The target is a PqqD family peptide modification chaperone from Lactobacillales.

Target sequence: MNLKIYVKDINVRVRKFRDDYYLLANGKTYLLNYLGAVVLKYINTDIDIKDLVFKIKSVFSEQSEETIESDIQAFITFLLDEEVIIEDE

Starting minibinder sequence: MSVEEEFEELEVEVYGLIGKYLKKAQANGKGPSGDDKVIDRLSPKGVQISERFEEAKSEKEKEKLKKQLKEVIKAVKKRLKELQ

A model of the two together, with the target as the first chain:
């Protein structure tokens, strides 16, 4: 999985209020957890997937690395389906 | 109470309303945005007002944004009551 190939749409914003993250995209508001907020932060960066999983596991310590990686992939698929991110050629 | 303190209380209220709505909609199997077009229009406005307040430099601008957030909260409350 390579996050560098994805680019956020120009109108995408994330707002944190207390313990919750709100994604604003395409005239909609989505509620994100910490994993979603971190994945979005590292879109279009050279981050190694193992380092990303480690970063998320430091907060979600009860979940396996395999589950976290699967959740990252599912979230990327969601972002693509909602057109929040696109694959940059 | 300062305009900043009043505004934060309004932020607690509007984010609370939006967050509760989104959590309930997700629990009921709706899409991640909750799928109500009125709330979809209102919630970004509330978030945008919150962002503009953080960047505001004058008391006049802050007071204006506080009034705008109150109107958004009123509209959100009205719509949530209609959806019950």

All structures and binding effects described here are computed predictions, not measurements.

The first variant makes two swaps in a binder loop, P32E and S33T. Pro32 rests against target Tyr30 and Phe78, and Ser33 against target Lys28 and Tyr30. If the binder is given this pair, it will likely bind the target worse. The complex cannot be modelled reliably, so the new contacts are unknown. A charged, flexible glutamate may be a poor substitute for a proline ring beside aromatic residues, although the two effects cannot be separated. The starting design remains the reference, the best design so far, on which each new variant is built and against which it is judged.

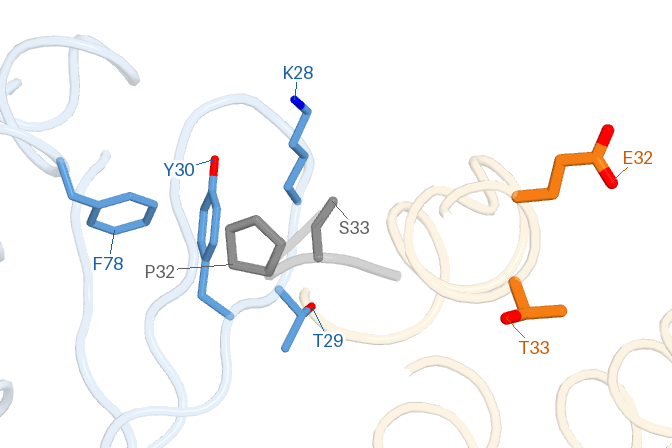
P32E and S33T laid onto the reference pose near target Lys28, Tyr30 and Phe78, with old side chains gray, new ones orange and target residues blue. The close-ups each come from a single predicted structure, whose polar contacts are dashed; only those that persist from model to model count as bonds in the text.

V47I lengthens a side chain in the binder's second helix, where Val47 touches target Arg15 and Leu24. Provided this swap is present, the binder's hold on the target is predicted to tighten. Ile47 keeps both contacts and also reaches target Tyr22. The added carbon probably fills nonpolar space well enough to outweigh the loss of a hydrogen bond between binder Ser43 and target Thr29. This variant becomes the reference.

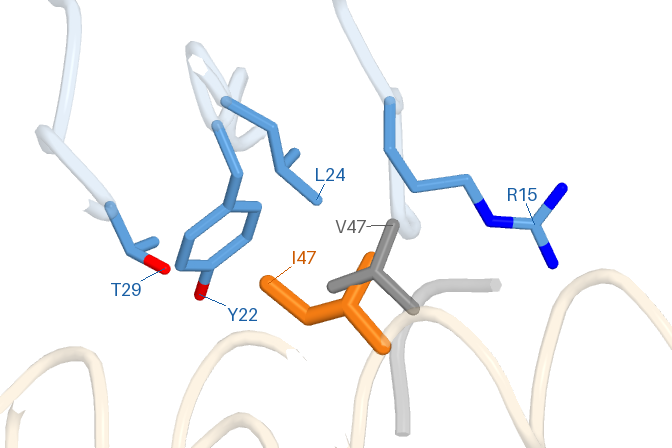
V47I with target Arg15, Tyr22, Leu24 and Thr29.

P44Y replaces a second-helix proline that only grazes target Leu24, Gly27 and Thr29. The P44Y variant probably binds the target worse. No dependable bound arrangement emerges. One possibility is that the interface, as arranged in this reference, does not readily accommodate so large a ring. The reference is unchanged.

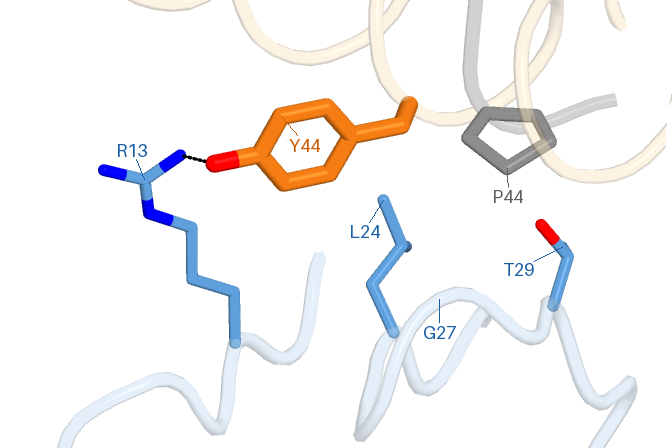
P44Y with target Arg13, Leu24, Gly27 and Thr29.

L22F alters the binder's first helix, where Leu22 lies against target Tyr22, Thr29, Tyr30 and Leu31. Given this swap, the binder is predicted to bind less well. Its placement on the target becomes uncertain. Leucine is already closely surrounded, and a rigid phenyl ring may fit poorly among its present neighbours. The reference keeps Leu22.

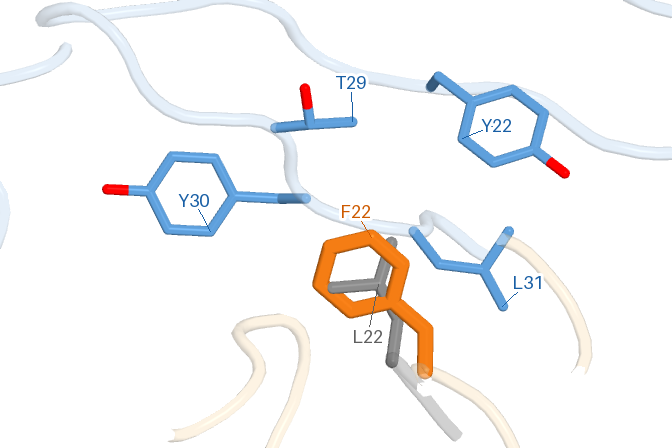
L22F with target Tyr22, Thr29, Tyr30 and Leu31.

The next variant combines E8W, E11D, P32F and S33I. Binder Glu8 forms a salt bridge with target Arg18, while Glu11 forms one with target Arg15 and touches Phe17. In the loop, Pro32 meets target Tyr30 and Phe78, and Ser33 meets target Lys28. With these four swaps present, the hold is expected to loosen greatly. The new contacts cannot be assigned. Removing one acid, shortening another and adding bulk to the loop may disturb separate parts of the interface at once. None of the swaps is kept.

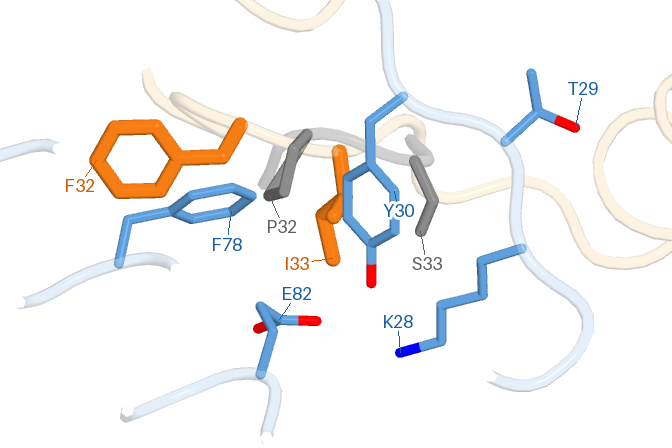
P32F and S33I laid onto the reference pose near target Lys28, Thr29, Tyr30, Phe78 and Glu82.

L22F is next paired with D40N. Binder Leu22 contacts target Tyr22 and the strand from Thr29 to Leu31, whereas Asp40, in the second helix, just brushes target Gly27. This variant probably binds worse than the reference and is set aside. It yields no trustworthy model of the complex. The result resembles that of L22F alone, suggesting that D40N does not make up for the ring in this setting.

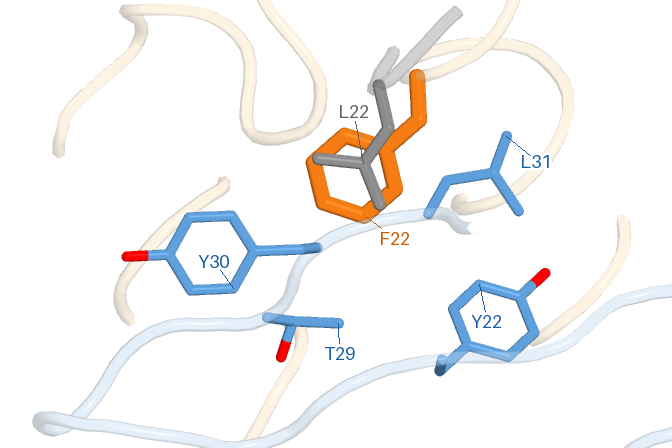
The L22F swap of this pair, with target Tyr22, Thr29, Tyr30 and Leu31.

D40N alone turns the binder aspartate bordering target Gly27 into a neutral amide. If the binder receives only this swap, it will likely bind about as well as before. Asn40 makes the same marginal contact, so the charge seems to matter little here. This also points to L22F as the liability in the preceding pair. The reference stays as it is.

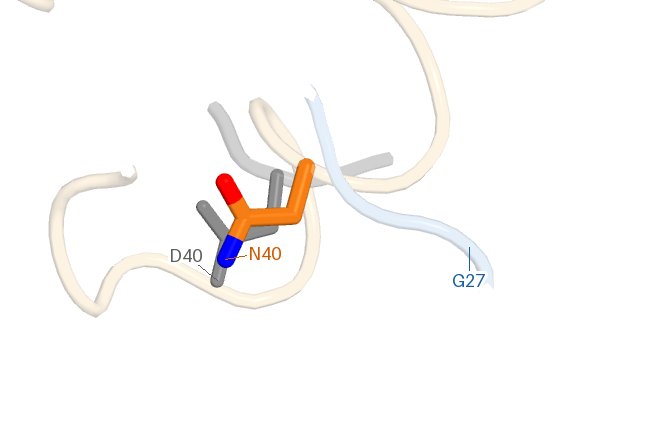
D40N beside target Gly27.

V12E and Y15F both fall in the first helix. Binder Val12 touches target Phe17. Tyr15 lies against target Arg15, Phe17 and Tyr22, hydrogen bonding to Arg15 and, through its backbone, to Tyr22. With both swaps present, the predicted hold stays about the same. Phe15 preserves the packing and the backbone bond but has no hydroxyl for Arg15, while Glu12 stays against Phe17 and gains a salt bridge with target Arg18. The gain may offset the loss, or both may be small. Neither swap is carried forward.

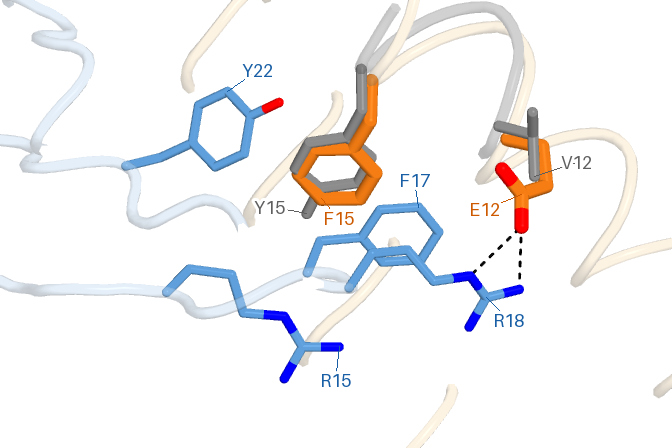
Y15F and V12E with target Arg15, Phe17, Arg18 and Tyr22.

Another variant carries V12E, L22F, S50N and E54D. Binder Val12 sits against target Phe17, and Leu22 against target Tyr22 and Thr29 to Leu31. Ser50 and Glu54 engage target Arg15 through a hydrogen bond and a salt bridge, respectively. This variant is predicted to bind more weakly and is not retained. Its bound geometry is unresolved. L22F, already unfavorable in this reference, could account for the decline, though reshaping two partners of Arg15 may contribute.

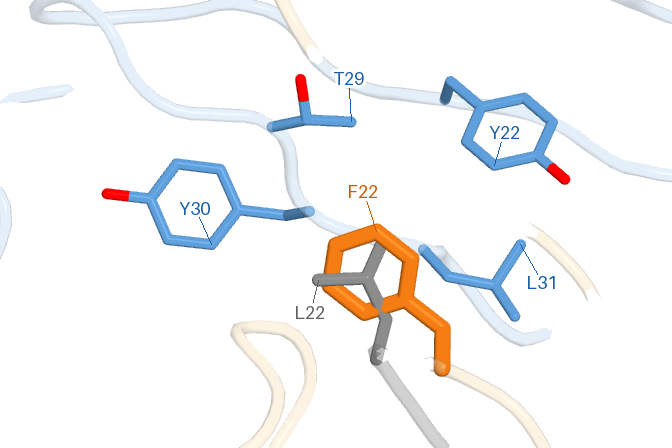
The L22F swap of this combination, with target Tyr22, Thr29, Tyr30 and Leu31.

E11L, V12F, Y15N and I47Q change binder residues that converge on one patch. Glu11 pairs with target Arg15 and, like Val12, touches target Phe17. Tyr15 covers target Arg15, Phe17 and Tyr22, and Ile47 meets target Arg15, Tyr22 and Leu24. Given all four swaps, the binder will likely bind far worse. It cannot be placed with confidence. Losing the acid while making two packing residues smaller or more polar plausibly undermines both charge pairing and nonpolar burial, but no single swap can be blamed. The reference stands.

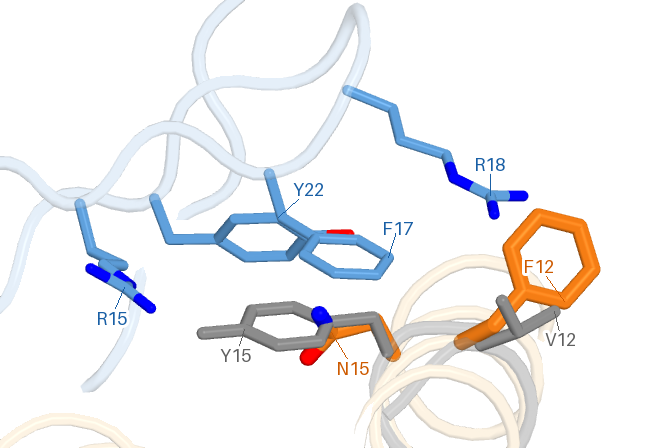
Y15N and V12F laid onto the reference pose near target Arg15, Phe17, Arg18 and Tyr22.

V14F, D40N, P44Y and E54D are made together. Binder Val14 has no consistent contact with the target, Asp40 skims target Gly27, and Pro44 skims target Leu24, Gly27 and Thr29. Glu54 forms a salt bridge with target Arg15. Provided these swaps are present, the hold is predicted to tighten greatly, and the variant becomes the reference.

Asn40 now lies against target Thr29, making hydrogen bonds that involve the backbone of each residue. Tyr44 covers target Leu24, Gly27 and Lys28, and its backbone also bonds to Thr29, consistent with replacing proline, which has no backbone NH to donate. Asp54 keeps the salt bridge, and Phe14 still makes no steady contact. Elsewhere, binder Lys23 pairs with target Asp20, Gln26 reaches target Leu31, and Pro32 bonds to Leu31 backbone to backbone. The salt bridge from binder Glu8 to Arg18 is lost, as is the packing of Val12 against Phe17 and of Tyr15 against Arg15. Because D40N alone is predicted to be neutral and P44Y alone unfavorable, the benefit seems to depend on the combination, perhaps through a shift in how the binder sits.

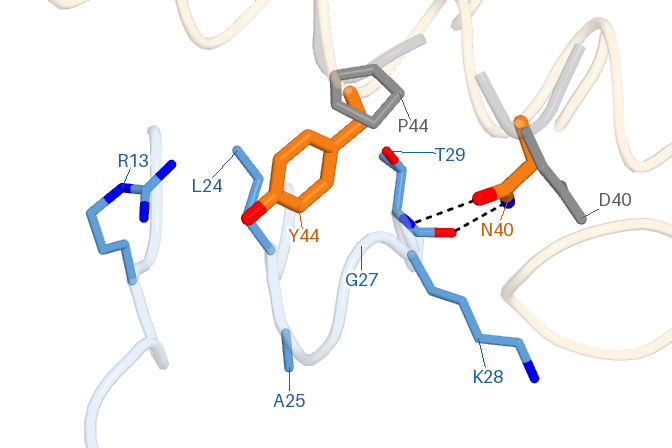
P44Y and D40N with target Arg13, Leu24, Ala25, Gly27, Lys28 and Thr29.

V12A trims a binder valine that now touches target Arg18. The V12A variant probably binds the target far worse. Ala12 scarcely reaches target Phe17 or Arg18, and the polar links from binder Tyr15 to target Arg15, Lys23 to Asp20, and Pro32 to Leu31 disappear. Losses so widely spread suggest that a side chain larger than alanine helps position the first helix. The reference keeps Val12.

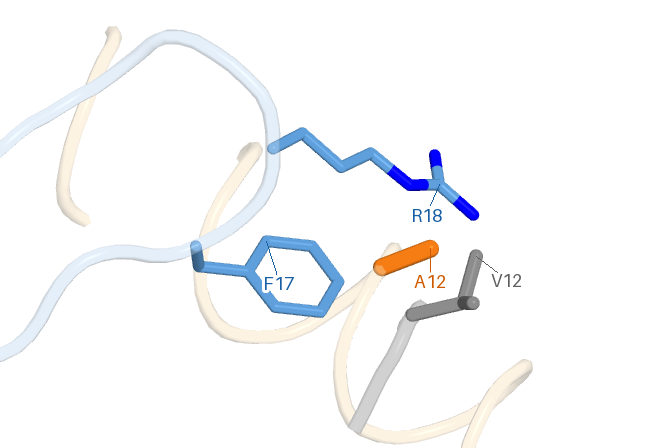
V12A with target Phe17 and Arg18.

E11K and E51L replace two binder acids. Glu11 pairs with target Arg15 and touches Phe17, while Glu51 pairs with target Arg13 and lies against both arginines. If the binder is given these swaps, it will likely bind much as before. Lys11 still touches Phe17 but brings a positive charge near Arg15, and Leu51 retains only the contact with Arg15. The contacts do not explain this tolerance, although the remaining partners of Arg15 may suffice. The swaps are not adopted.

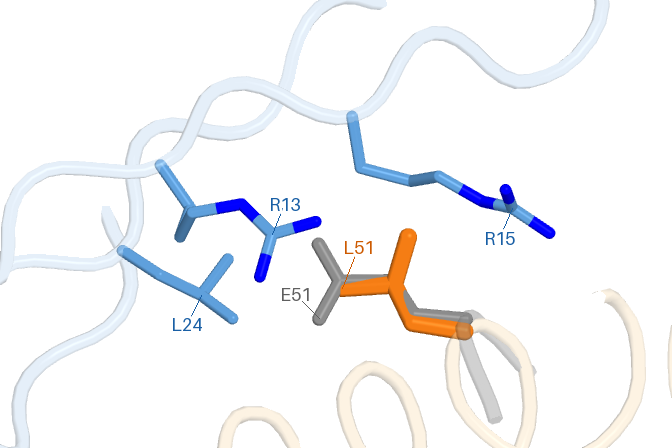
E51L with target Arg13, Arg15 and Leu24.

L22F is now combined with S43A. In this reference, binder Leu22 touches target Tyr22 and Leu31, and Ser43 touches target Thr29. With the pair present, the hold is expected to tighten. Phe22 keeps the leucine's contacts and adds Thr29, which Ala43 also touches. The backbone of binder Gly19 gains a hydrogen bond to target Tyr22, while Gln26 stops packing against Leu31. The ring that was unfavorable earlier may fit because the interface has shifted, because alanine leaves more room near Thr29, or both. This variant becomes the reference.

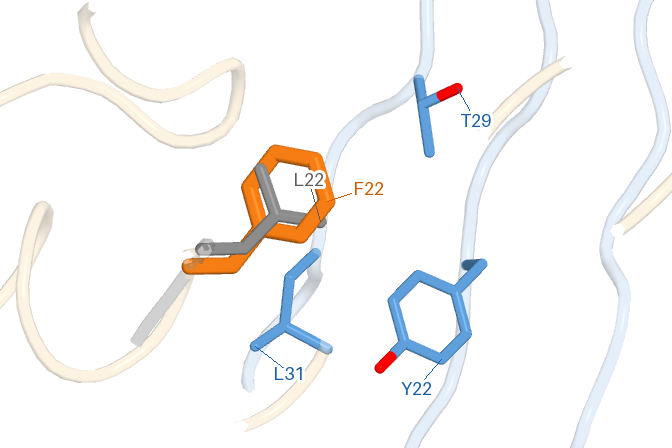
L22F with target Tyr22, Thr29 and Leu31.

E11M, V12S, I18K and Y44H span both contacting helices. Binder Glu11 engages target Arg15 and Phe17, Val12 lightly touches target Phe17 and Arg18, and Ile18 rests on target Tyr22. Tyr44 covers target Leu24, Gly27 and Lys28, with its backbone bonded to Thr29. This variant probably binds much worse and is dropped. No reliable complex is obtained. A charge in place of nonpolar Ile18, smaller side chains at 12 and 44, and the missing acid could each contribute.

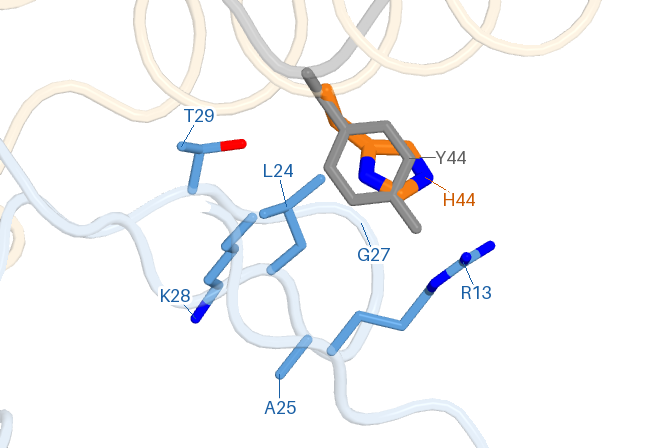
Y44H with target Arg13, Leu24, Ala25, Gly27, Lys28 and Thr29.

Y15L replaces the binder tyrosine that hydrogen bonds to target Arg15 and lies against target Phe17 and Tyr22. Given Y15L, the binder will likely bind the target worse. Leu15 touches both rings but cannot form the bond to Arg15, and the bond from binder Gly19 to target Tyr22 is also lost. Since Y15F is tolerated alongside V12E in an earlier reference, the aromatic shape may matter as well as the hydroxyl. Tyr15 is retained.

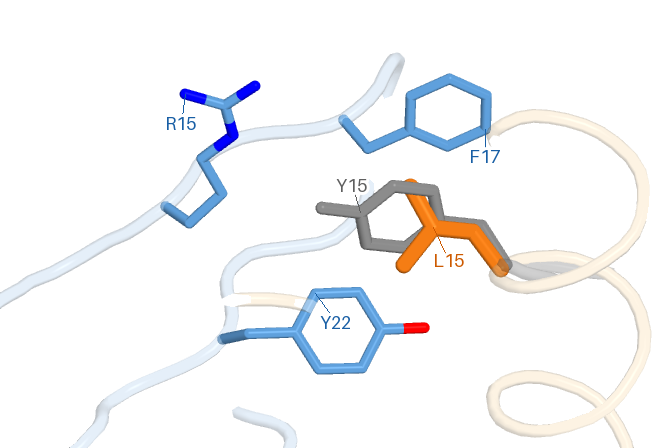
Y15L with target Arg15, Phe17 and Tyr22.

The best design overall carries V14F, L22F, D40N, S43A, P44Y, V47I and E54D. It is predicted to bind far better than the starting design, and its interface is modelled with confidence.

Final sequence: MSVEEEFEELEVEFYGLIGKYFKKAQANGKGPSGDDKVINRLAYKGIQISERFDEAKSEKEKEKLKKQLKEVIKAVKKRLKELQ

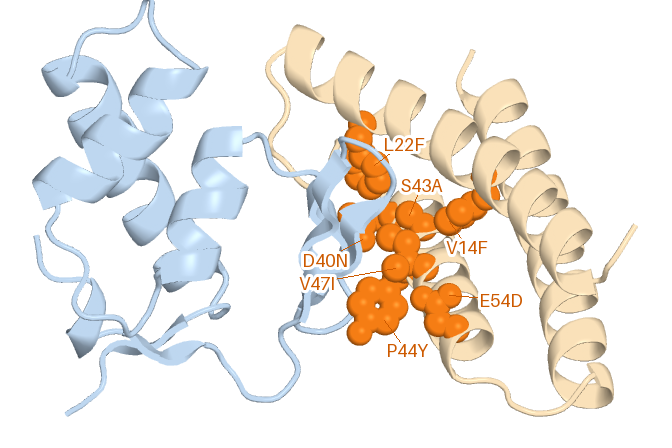
The whole final complex, with the target pale blue, the binder pale orange and side chains that differ from the start as orange spheres.

The predictions favor a binder that covers the target's exposed strands with nonpolar and aromatic side chains, supported by hydrogen bonds. Around target Phe17, Tyr22 and Leu24, this means an aromatic residue at binder position 15, isoleucine at 47 and probably a nonpolar residue at 18. Target Arg15 is met by Tyr15, Ser50 and acids at 11 and 54, although the acids at 11 and 51 appear replaceable. Along target Gly27 to Leu31, the favored set is Phe22, Pro32, Asn40, Ala43 and Tyr44, with binder Lys23 touching Leu31 and pairing with target Asp20.

The large rings at 22 and 44 are favored only with their accompanying swaps, and neither is predicted to help when tried alone. The predictions also argue against alanine at 12 and leucine at 15. Less certainly, because the evidence comes from combined swaps, they disfavor replacing the loop's Pro32 and Ser33 or putting asparagine at 15, lysine at 18 or glutamine at 47.